# Side-chain substitutions in an antibody Fv against a RidA family protein

The target was a RidA family protein from the Terrabacteria group. Its binding site consisted mostly of loops: a proline-rich, largely nonpolar stretch near the N-terminus and neighbouring segments with more polar groups.

Target sequence: MAKKVIMVPTALPGVPYSPAIKAGDYIFVSGQVGHVDSQGNKLEGVEAQTKQVLDNMKRVLEAAGASMDDVVKATVFLVKAEDFSKMNEVYKTYFTRDLPARSTVIVAALARPEIVVEIEGIAYRS

Starting Fv: VH: EVQLVQSGAEVKKPGESLKISCKGSGYDFTDDYIGWVRQMPGKGLEWMGDIYPGEDWIYYSEKFKVQVTISADKSISTAYLQWSSLKASDTAMYYCARVNYRKTSAYDYWGQGTLVTVSS VL: DIVMTQTPLSLSVTPGQPASISCRSSQSLYYGYDEIKAHWYLQKPGQSPQLLIYENSNRFEGVPDRFSGSGSGTDFTLKISRVEAEDVGVYYCMQRYKQTVTFGQGTKVEIK

The two are predicted to dock like this:
Amino acid sequence: MAKKVIMVPTALPGVPYSPAIKAGDYIFVSGQVGHVDSQGNKLEGVEAQTKQVLDNMKRVLEAAGASMDDVVKATVFLVKAEDFSKMNEVYKTYFTRDLPARSTVIVAALARPEIVVEIEGIAYRS
Amino acid sequence: EVQLVQSGAEVKKPGESLKISCKGSGYDFTDDYIGWVRQMPGKGLEWMGDIYPGEDWIYYSEKFKVQVTISADKSISTAYLQWSSLKASDTAMYYCARVNYRKTSAYDYWGQGTLVTVSS
Amino acid sequence: DIVMTQTPLSLSVTPGQPASISCRSSQSLYYGYDEIKAHWYLQKPGQSPQLLIYENSNRFEGVPDRFSGSGSGTDFTLKISRVEAEDVGVYYCMQRYKQTVTFGQGTKVEIK
Repeated sequence: MAKKVIMVPTALPGVPYSPAIKAGDYIFVSGQVGHVDSQGNKLEGVEAQTKQVLDNMKRVLEAAGASMDDVVKATVFLVKAEDFSKMNEVYKTYFTRDLPARSTVIVAALARPEIVVEIEGIAYRS
Repeated sequence: EVQLVQSGAEVKKPGESLKISCKGSGYDFTDDYIGWVRQMPGKGLEWMGDIYPGEDWIYYSEKFKVQVTISADKSISTAYLQWSSLKASDTAMYYCARVNYRKTSAYDYWGQGTLVTVSS
Repeated sequence: DIVMTQTPLSLSVTPGQPASISCRSSQSLYYGYDEIKAHWYLQKPGQSPQLLIYENSNRFEGVPDRFSGSGSGTDFTLKISRVEAEDVGVYYCMQRYKQTVTFGQGTKVEIK
């Protein structure tokens, strides 16, 4: 089975990763970050960043012909344990039925110091 | 070896249509972007737009969006730049250039240019 | 809209001497966690542009090591450690953001 790169119209050439990969019925979504909105404005705090992260994931899944309802696994990376409940309040507005399996971990850092949350996902769609 | 070969120079009158071409070879044409860049006589480089032939996504400069049409034919690895009605102000050199998608957002290889002269 | 501003617009250099060209973006830009980089081209007289430096500091294949690039945020620099006769032409910086490409105005480099 050949894997298929899911291209999005907003992808930047030259980055060493794909927005998502489809392999059979599974879609593997790259970790999404949200410290900058679609207009280039900085977003601070875990609530604003979680919203932007999940909006980004939704758009990638739509480009693959899928939706947030197709997500079977999410992995949430946080840099501060005290952000857990704030992240959850936003997260639960995007997943309302047949909730995905989830890992949530506190990491020492993410790729840039202004990033406070990153989420990756796996979707299934036959 | 990557090559971009453009169609030859054109001498046209105002109001005429024109379609110029850029043929890519030495790489998978559907993996990379092709851009069009205008250079008016004695002036700098102006981005006109890009095409990603793999999905037929086309990105236009706002300046050129209603003035030209960008297209591609994947079966012959060729991108096109087209005017429906040329103006004297369209007199310029037109370059195509490739983005090596896996490596950079820059244009790495350029065509030789197509000189378009529009005069009454 | 993003504006790339080059300085100087013209540069006359004694052979063997260094040259430096600056490019400033109107704002600092990101794609995800990747900072948007600048690229540098040389257009020799009568020729197509050719890539010199990509992603701020990487020399393209075949480019002599007297060319170097640096930068971050809004400020980007191309340096030529020793200018040679074959280096004459117009130098352009460029960025890509949201699939939009912006070139600087160009810097003409001449030999005194």

Binder residues carry HC for the heavy chain or LC for the light chain, numbered sequentially along each. All structures were predicted, and every effect on binding was computed from them rather than measured.

In the starting model, the heavy chain met the target between Met7 and Gly14. The light chain shared part of that loop and extended to target Tyr17, His35, Ser38 and Arg112.

## HC p.Tyr101Arg

This variant was predicted to outperform the starting design as a binder by a wide margin, and became the current lead. In CDR-H3, arginine kept tyrosine's packing against target Met7 and Pro13 and its main-chain hydrogen bond with Gly14. Nearby, HC Ser105 gained a backbone hydrogen bond with target Pro13. Arginine's flexible stem and charged tip may have suited the loop better than a rigid ring, though such similar contacts hardly explained so large a gain.

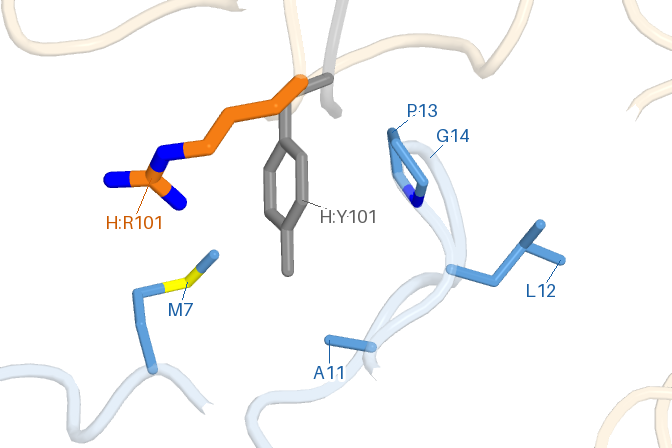
HC p.Tyr101Arg, with the old side chain gray, the new one orange, and target residues including Met7, Pro13 and Gly14 blue. Each close-up shows one of several predicted models, with close polar atoms joined by dashes; the description keeps to bonds found in a majority of the models.

## HC p.Lys103Glu

With this substitution introduced, predicted affinity held steady, and the lead was unchanged. Both lysine and glutamate at this CDR-H3 position only grazed target Gly14, which probably explained why reversing the charge mattered little. The backbone bond between HC Ser105 and target Pro13 disappeared without evident cost, suggesting that it was dispensable.

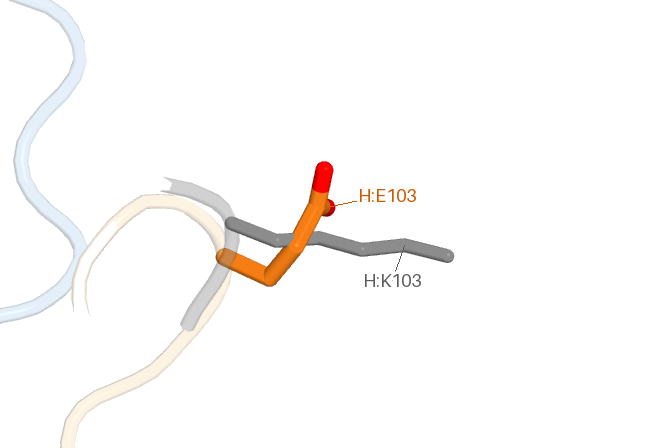
HC p.Lys103Glu, with no target residue near enough to be drawn.

## HC p.Tyr33Trp

Set against the current lead, this variant underperformed in the prediction and was dropped. Either ring at this CDR-H1 position rested on target Pro13. Elsewhere, LC Gln99 gained hydrogen bonds to the backbone of target Pro9 and Thr10, while LC Asp34 lost contact with target Val15. The larger indole may have shifted the interface unfavorably despite the added bonds.

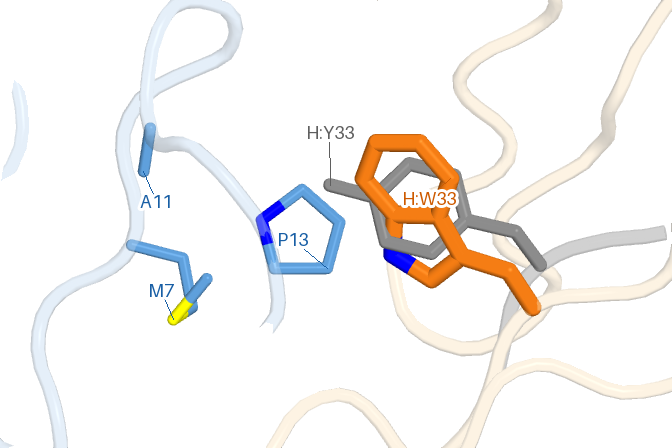
HC p.Tyr33Trp beside target Met7, Ala11 and Pro13.

## HC p.Tyr59Lys + HC p.Ser105Trp

With this pair, the modelled complex seemed far more loosely bound, and the lead stood. HC Tyr59 in CDR-H2 had hydrogen-bonded to the backbone of target Pro9, and HC Ser105 in CDR-H3 had lain against target Pro13. The variant could not be placed reliably. Losing the tyrosine's bond or crowding the proline with tryptophan were both plausible causes.

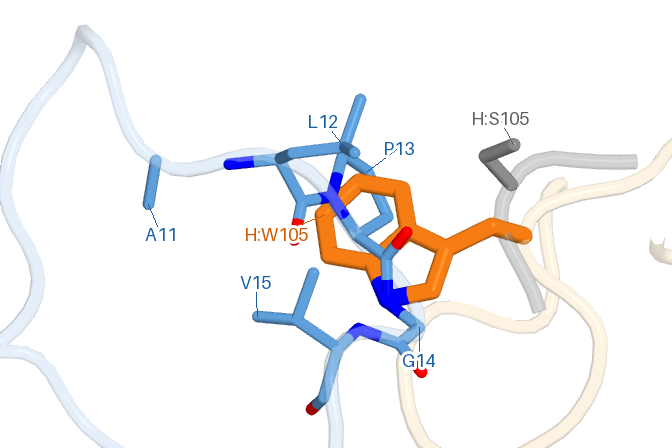
HC p.Ser105Trp, overlaid on the earlier design's pose, with target Ala11 through Val15.

## LC p.Gln99Ile

Against this variant, the current lead was expected to remain the better binder, and was kept. Glutamine in CDR-L3 had hydrogen-bonded to the backbone of target Ala11, whereas isoleucine merely brushed target Pro9, Ala11 and Pro13. Even a nonpolar loop exposes polar backbone groups, and a hydrocarbon side chain apparently could not make up for the lost bond.

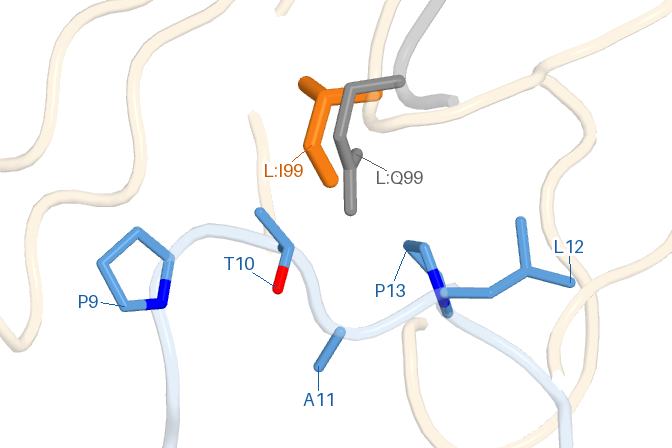
LC p.Gln99Ile alongside target Pro9 through Pro13.

## HC p.Arg101Tyr + LC p.Tyr31Leu

With both substitutions introduced, computed affinity fell sharply, and neither was kept. The first restored the less favorable starting residue beside target Met7 and Pro13. The second removed a CDR-L1 ring that had covered target Ala11, Leu12 and Val15. No dependable binding geometry emerged, and because the reversion alone could have explained a large loss, leucine's effect remained unknown.

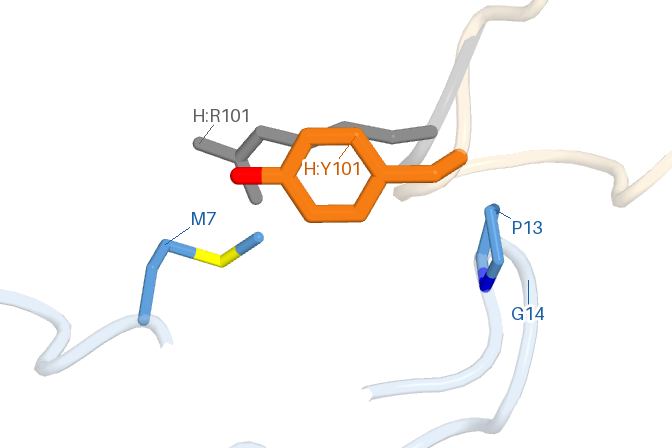
HC p.Arg101Tyr, superimposed on the earlier design's pose, near target Met7, Pro13 and Gly14.

## LC p.Gly32His

In predicted standing, this variant roughly matched the current lead and did not replace it. Histidine in CDR-L1 preserved glycine's backbone hydrogen bond to target His35 and added packing against target Tyr17 and Val33. There was evidently room for a side chain, but filling it was not enough to help.

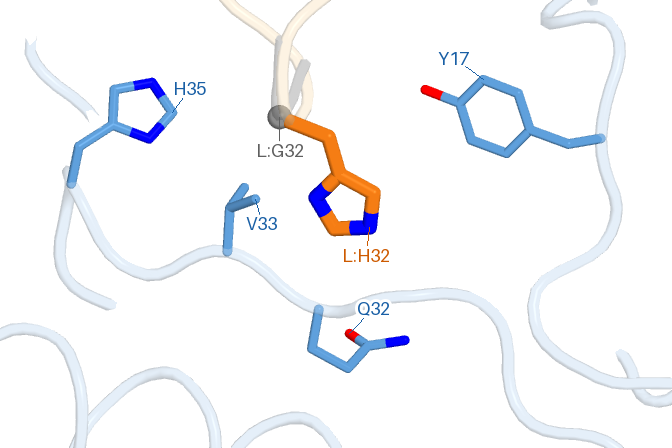
LC p.Gly32His among target Tyr17, Gln32, Val33 and His35.

## HC p.Val99Met + HC p.Thr104Ile

With these CDR-H3 substitutions, the predicted complex seemed much more loosely bound, and both were discarded. HC Val99 had sat against target Pro13, while HC Thr104 had only skimmed target Pro13 and Gly14. The new arrangement was too uncertain to read. Added bulk near the proline may have disturbed CDR-H3, but neither change could be singled out.

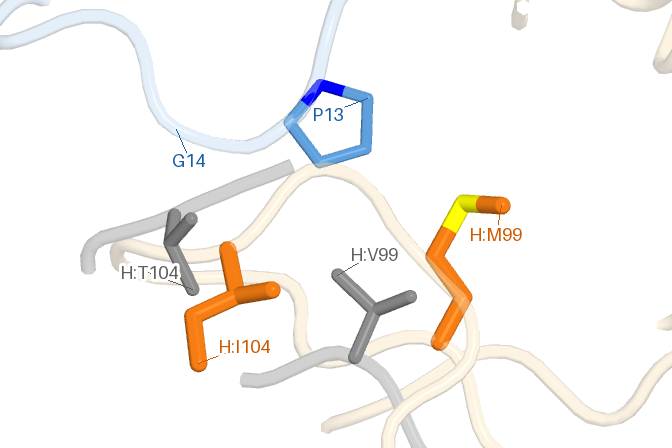
HC p.Val99Met + HC p.Thr104Ile near target Pro13 and Gly14.

## HC p.Trp57Leu

The current lead was predicted to bind better than this variant, and stayed. Tryptophan in CDR-H2 had spread across target Met7, Val8 and Pro9, but leucine made no lasting contact. Hydrogen bonds from HC Tyr59 and LC Gly32 also vanished, as did HC Arg101's packing on target Met7. Gains elsewhere, including LC Glu35 against target Arg112, did not compensate. Leucine probably lacked the reach and flat face this stretch favored.

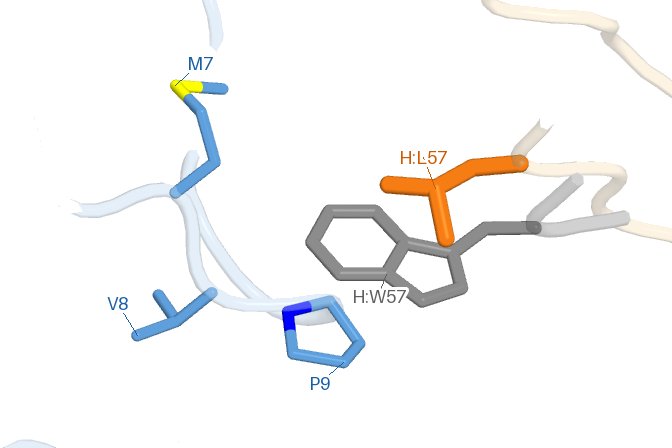
HC p.Trp57Leu opposite target Met7, Val8 and Pro9.

## HC p.Arg101Met

With methionine introduced, predicted affinity dropped steeply, so arginine was retained. Arginine had engaged target Met7, Pro13 and Gly14, whereas the variant yielded no trustworthy placement. Because methionine is also long and flexible, this single substitution suggested that the guanidinium group mattered, although no salt bridge to the target explained why.

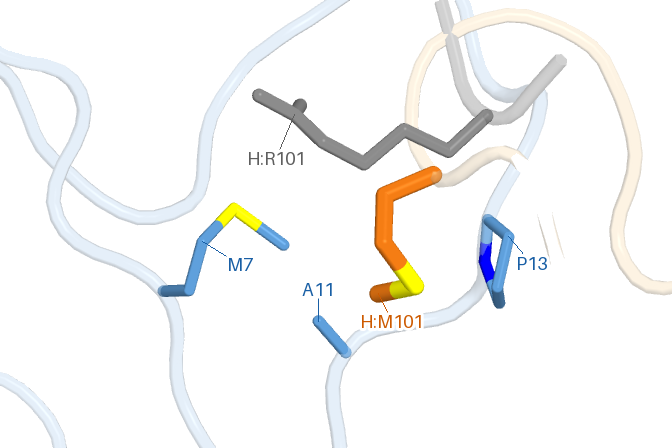
HC p.Arg101Met with target Met7, Ala11 and Pro13.

## HC p.Arg101Leu + HC p.Ser105Ile

Compared with the current lead, this pair fell far short in predicted binding and was set aside. Both original CDR-H3 residues had contacted target Pro13, and the model could not settle where their replacements lay. Branched, nonpolar side chains may have fitted poorly here, but their separate effects were unresolved.

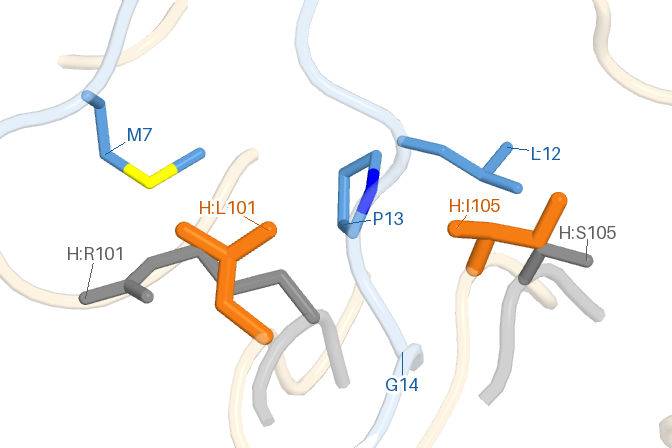
HC p.Arg101Leu + HC p.Ser105Ile with target Met7, Leu12, Pro13 and Gly14.

## LC p.Gly32Glu

With glutamate here, the modelled complex seemed more tightly bound, and this variant became the current lead, retaining HC Arg101. Like histidine, glutamate kept the backbone bond to target His35 and lay against target Tyr17 and Val33, but it also hydrogen-bonded to Tyr17. LC Asp34 gave up its own bond to that tyrosine and its contact with target Val15. LC Tyr33 left target Arg112 and gained packing and a hydrogen bond with target Glu118. This rearranged polar network plausibly distinguished glutamate from histidine.

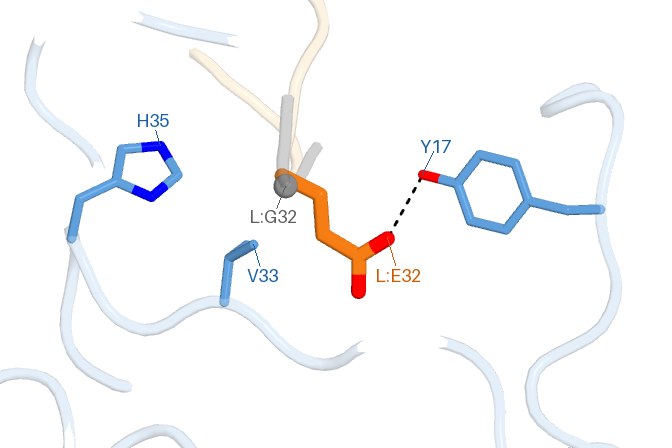
LC p.Gly32Glu beside target Tyr17, Val33 and His35.

## HC p.Val99Met + HC p.Arg101Ile

The current lead was expected to be by far the better binder, and this pair was rejected. Methionine still met target Pro13, but isoleucine held only target Met7, losing Pro13 and the main-chain bond with Gly14. HC Tyr33, Tyr52 and Tyr59 lost interactions too, while LC Lys98 gained contact with target Thr10. The heavy chain's hold appeared to loosen broadly, consistent with the poor results of other HC Arg101 replacements, though methionine may have contributed.

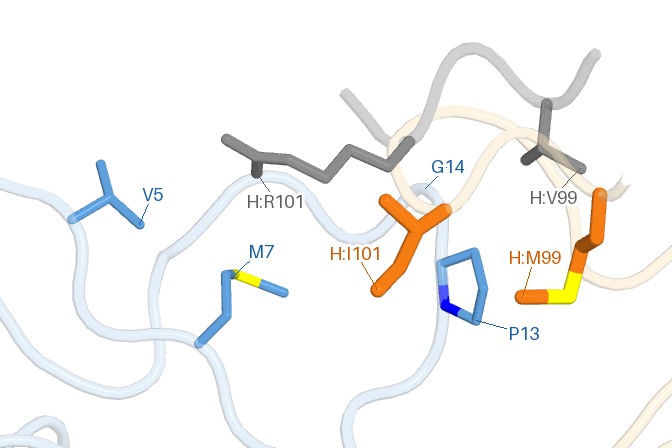
HC p.Val99Met + HC p.Arg101Ile with target Val5, Met7, Pro13 and Gly14.

## HC p.Trp57Phe + LC p.Lys98Arg

With this pair introduced, predicted affinity rose, and both substitutions entered the current lead. Unlike leucine, phenylalanine preserved the packing across target Met7, Val8 and Pro9, supporting a preference for an aromatic face. In CDR-L3, arginine reproduced lysine's hydrogen bond to the backbone of target Ser38 and its contact with Gln39. These unchanged contacts did not explain the gain, and neither substitution could be credited alone.

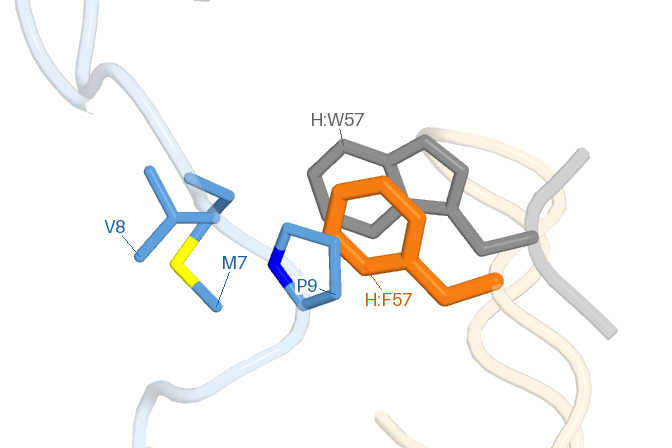
HC p.Trp57Phe next to target Met7, Val8 and Pro9.

## HC p.Ser105Asn

Ranked against the current lead, this variant greatly underperformed in predicted binding and was not adopted. Serine had nestled against target Pro13, but asparagine gave no credible bound arrangement. Space was probably tight in this part of CDR-H3, an inference that also fitted the paired variants carrying tryptophan or isoleucine here.

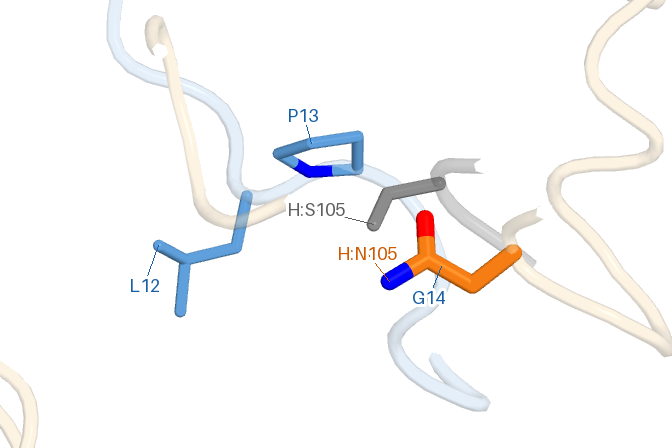
HC p.Ser105Asn near target Leu12, Pro13 and Gly14.

## The best design and what the predictions favored

The highest-ranked design carried HC p.Trp57Phe + HC p.Tyr101Arg + LC p.Gly32Glu + LC p.Lys98Arg. It was predicted to bind far better than the start, with a confidently modelled interface.

Final Fv: VH: EVQLVQSGAEVKKPGESLKISCKGSGYDFTDDYIGWVRQMPGKGLEWMGDIYPGEDFIYYSEKFKVQVTISADKSISTAYLQWSSLKASDTAMYYCARVNRRKTSAYDYWGQGTLVTVSS VL: DIVMTQTPLSLSVTPGQPASISCRSSQSLYYEYDEIKAHWYLQKPGQSPQLLIYENSNRFEGVPDRFSGSGSGTDFTLKISRVEAEDVGVYYCMQRYRQTVTFGQGTKVEIK

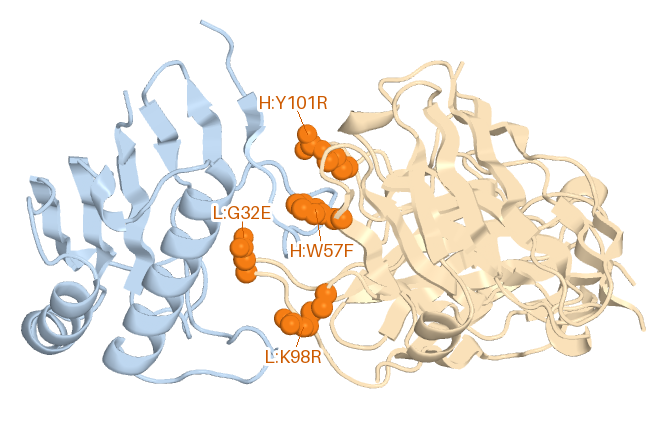
The whole final complex, with the target pale blue, the binder pale orange, and side chains that differ from the start as orange spheres.

The predictions favored a close fit around target Pro13, with arginine at HC 101, a small serine at HC 105 and tyrosine at HC 33. HC Val99 and LC Tyr31 also lined this loop, but were never varied alone. Along target Met7 to Pro9, an aromatic ring at HC 57 was preferred.

Polar partners completed the favored interface: glutamate at LC 32 for target Tyr17 and glutamine at LC 99 for the backbone of target Ala11, accompanied by hydrogen bonds from HC Tyr59, LC Tyr33 and LC Arg98. The models argued against adding bulk around target Pro13, and against aliphatic replacements for the HC 101 arginine, the HC 57 ring or the LC 99 amide.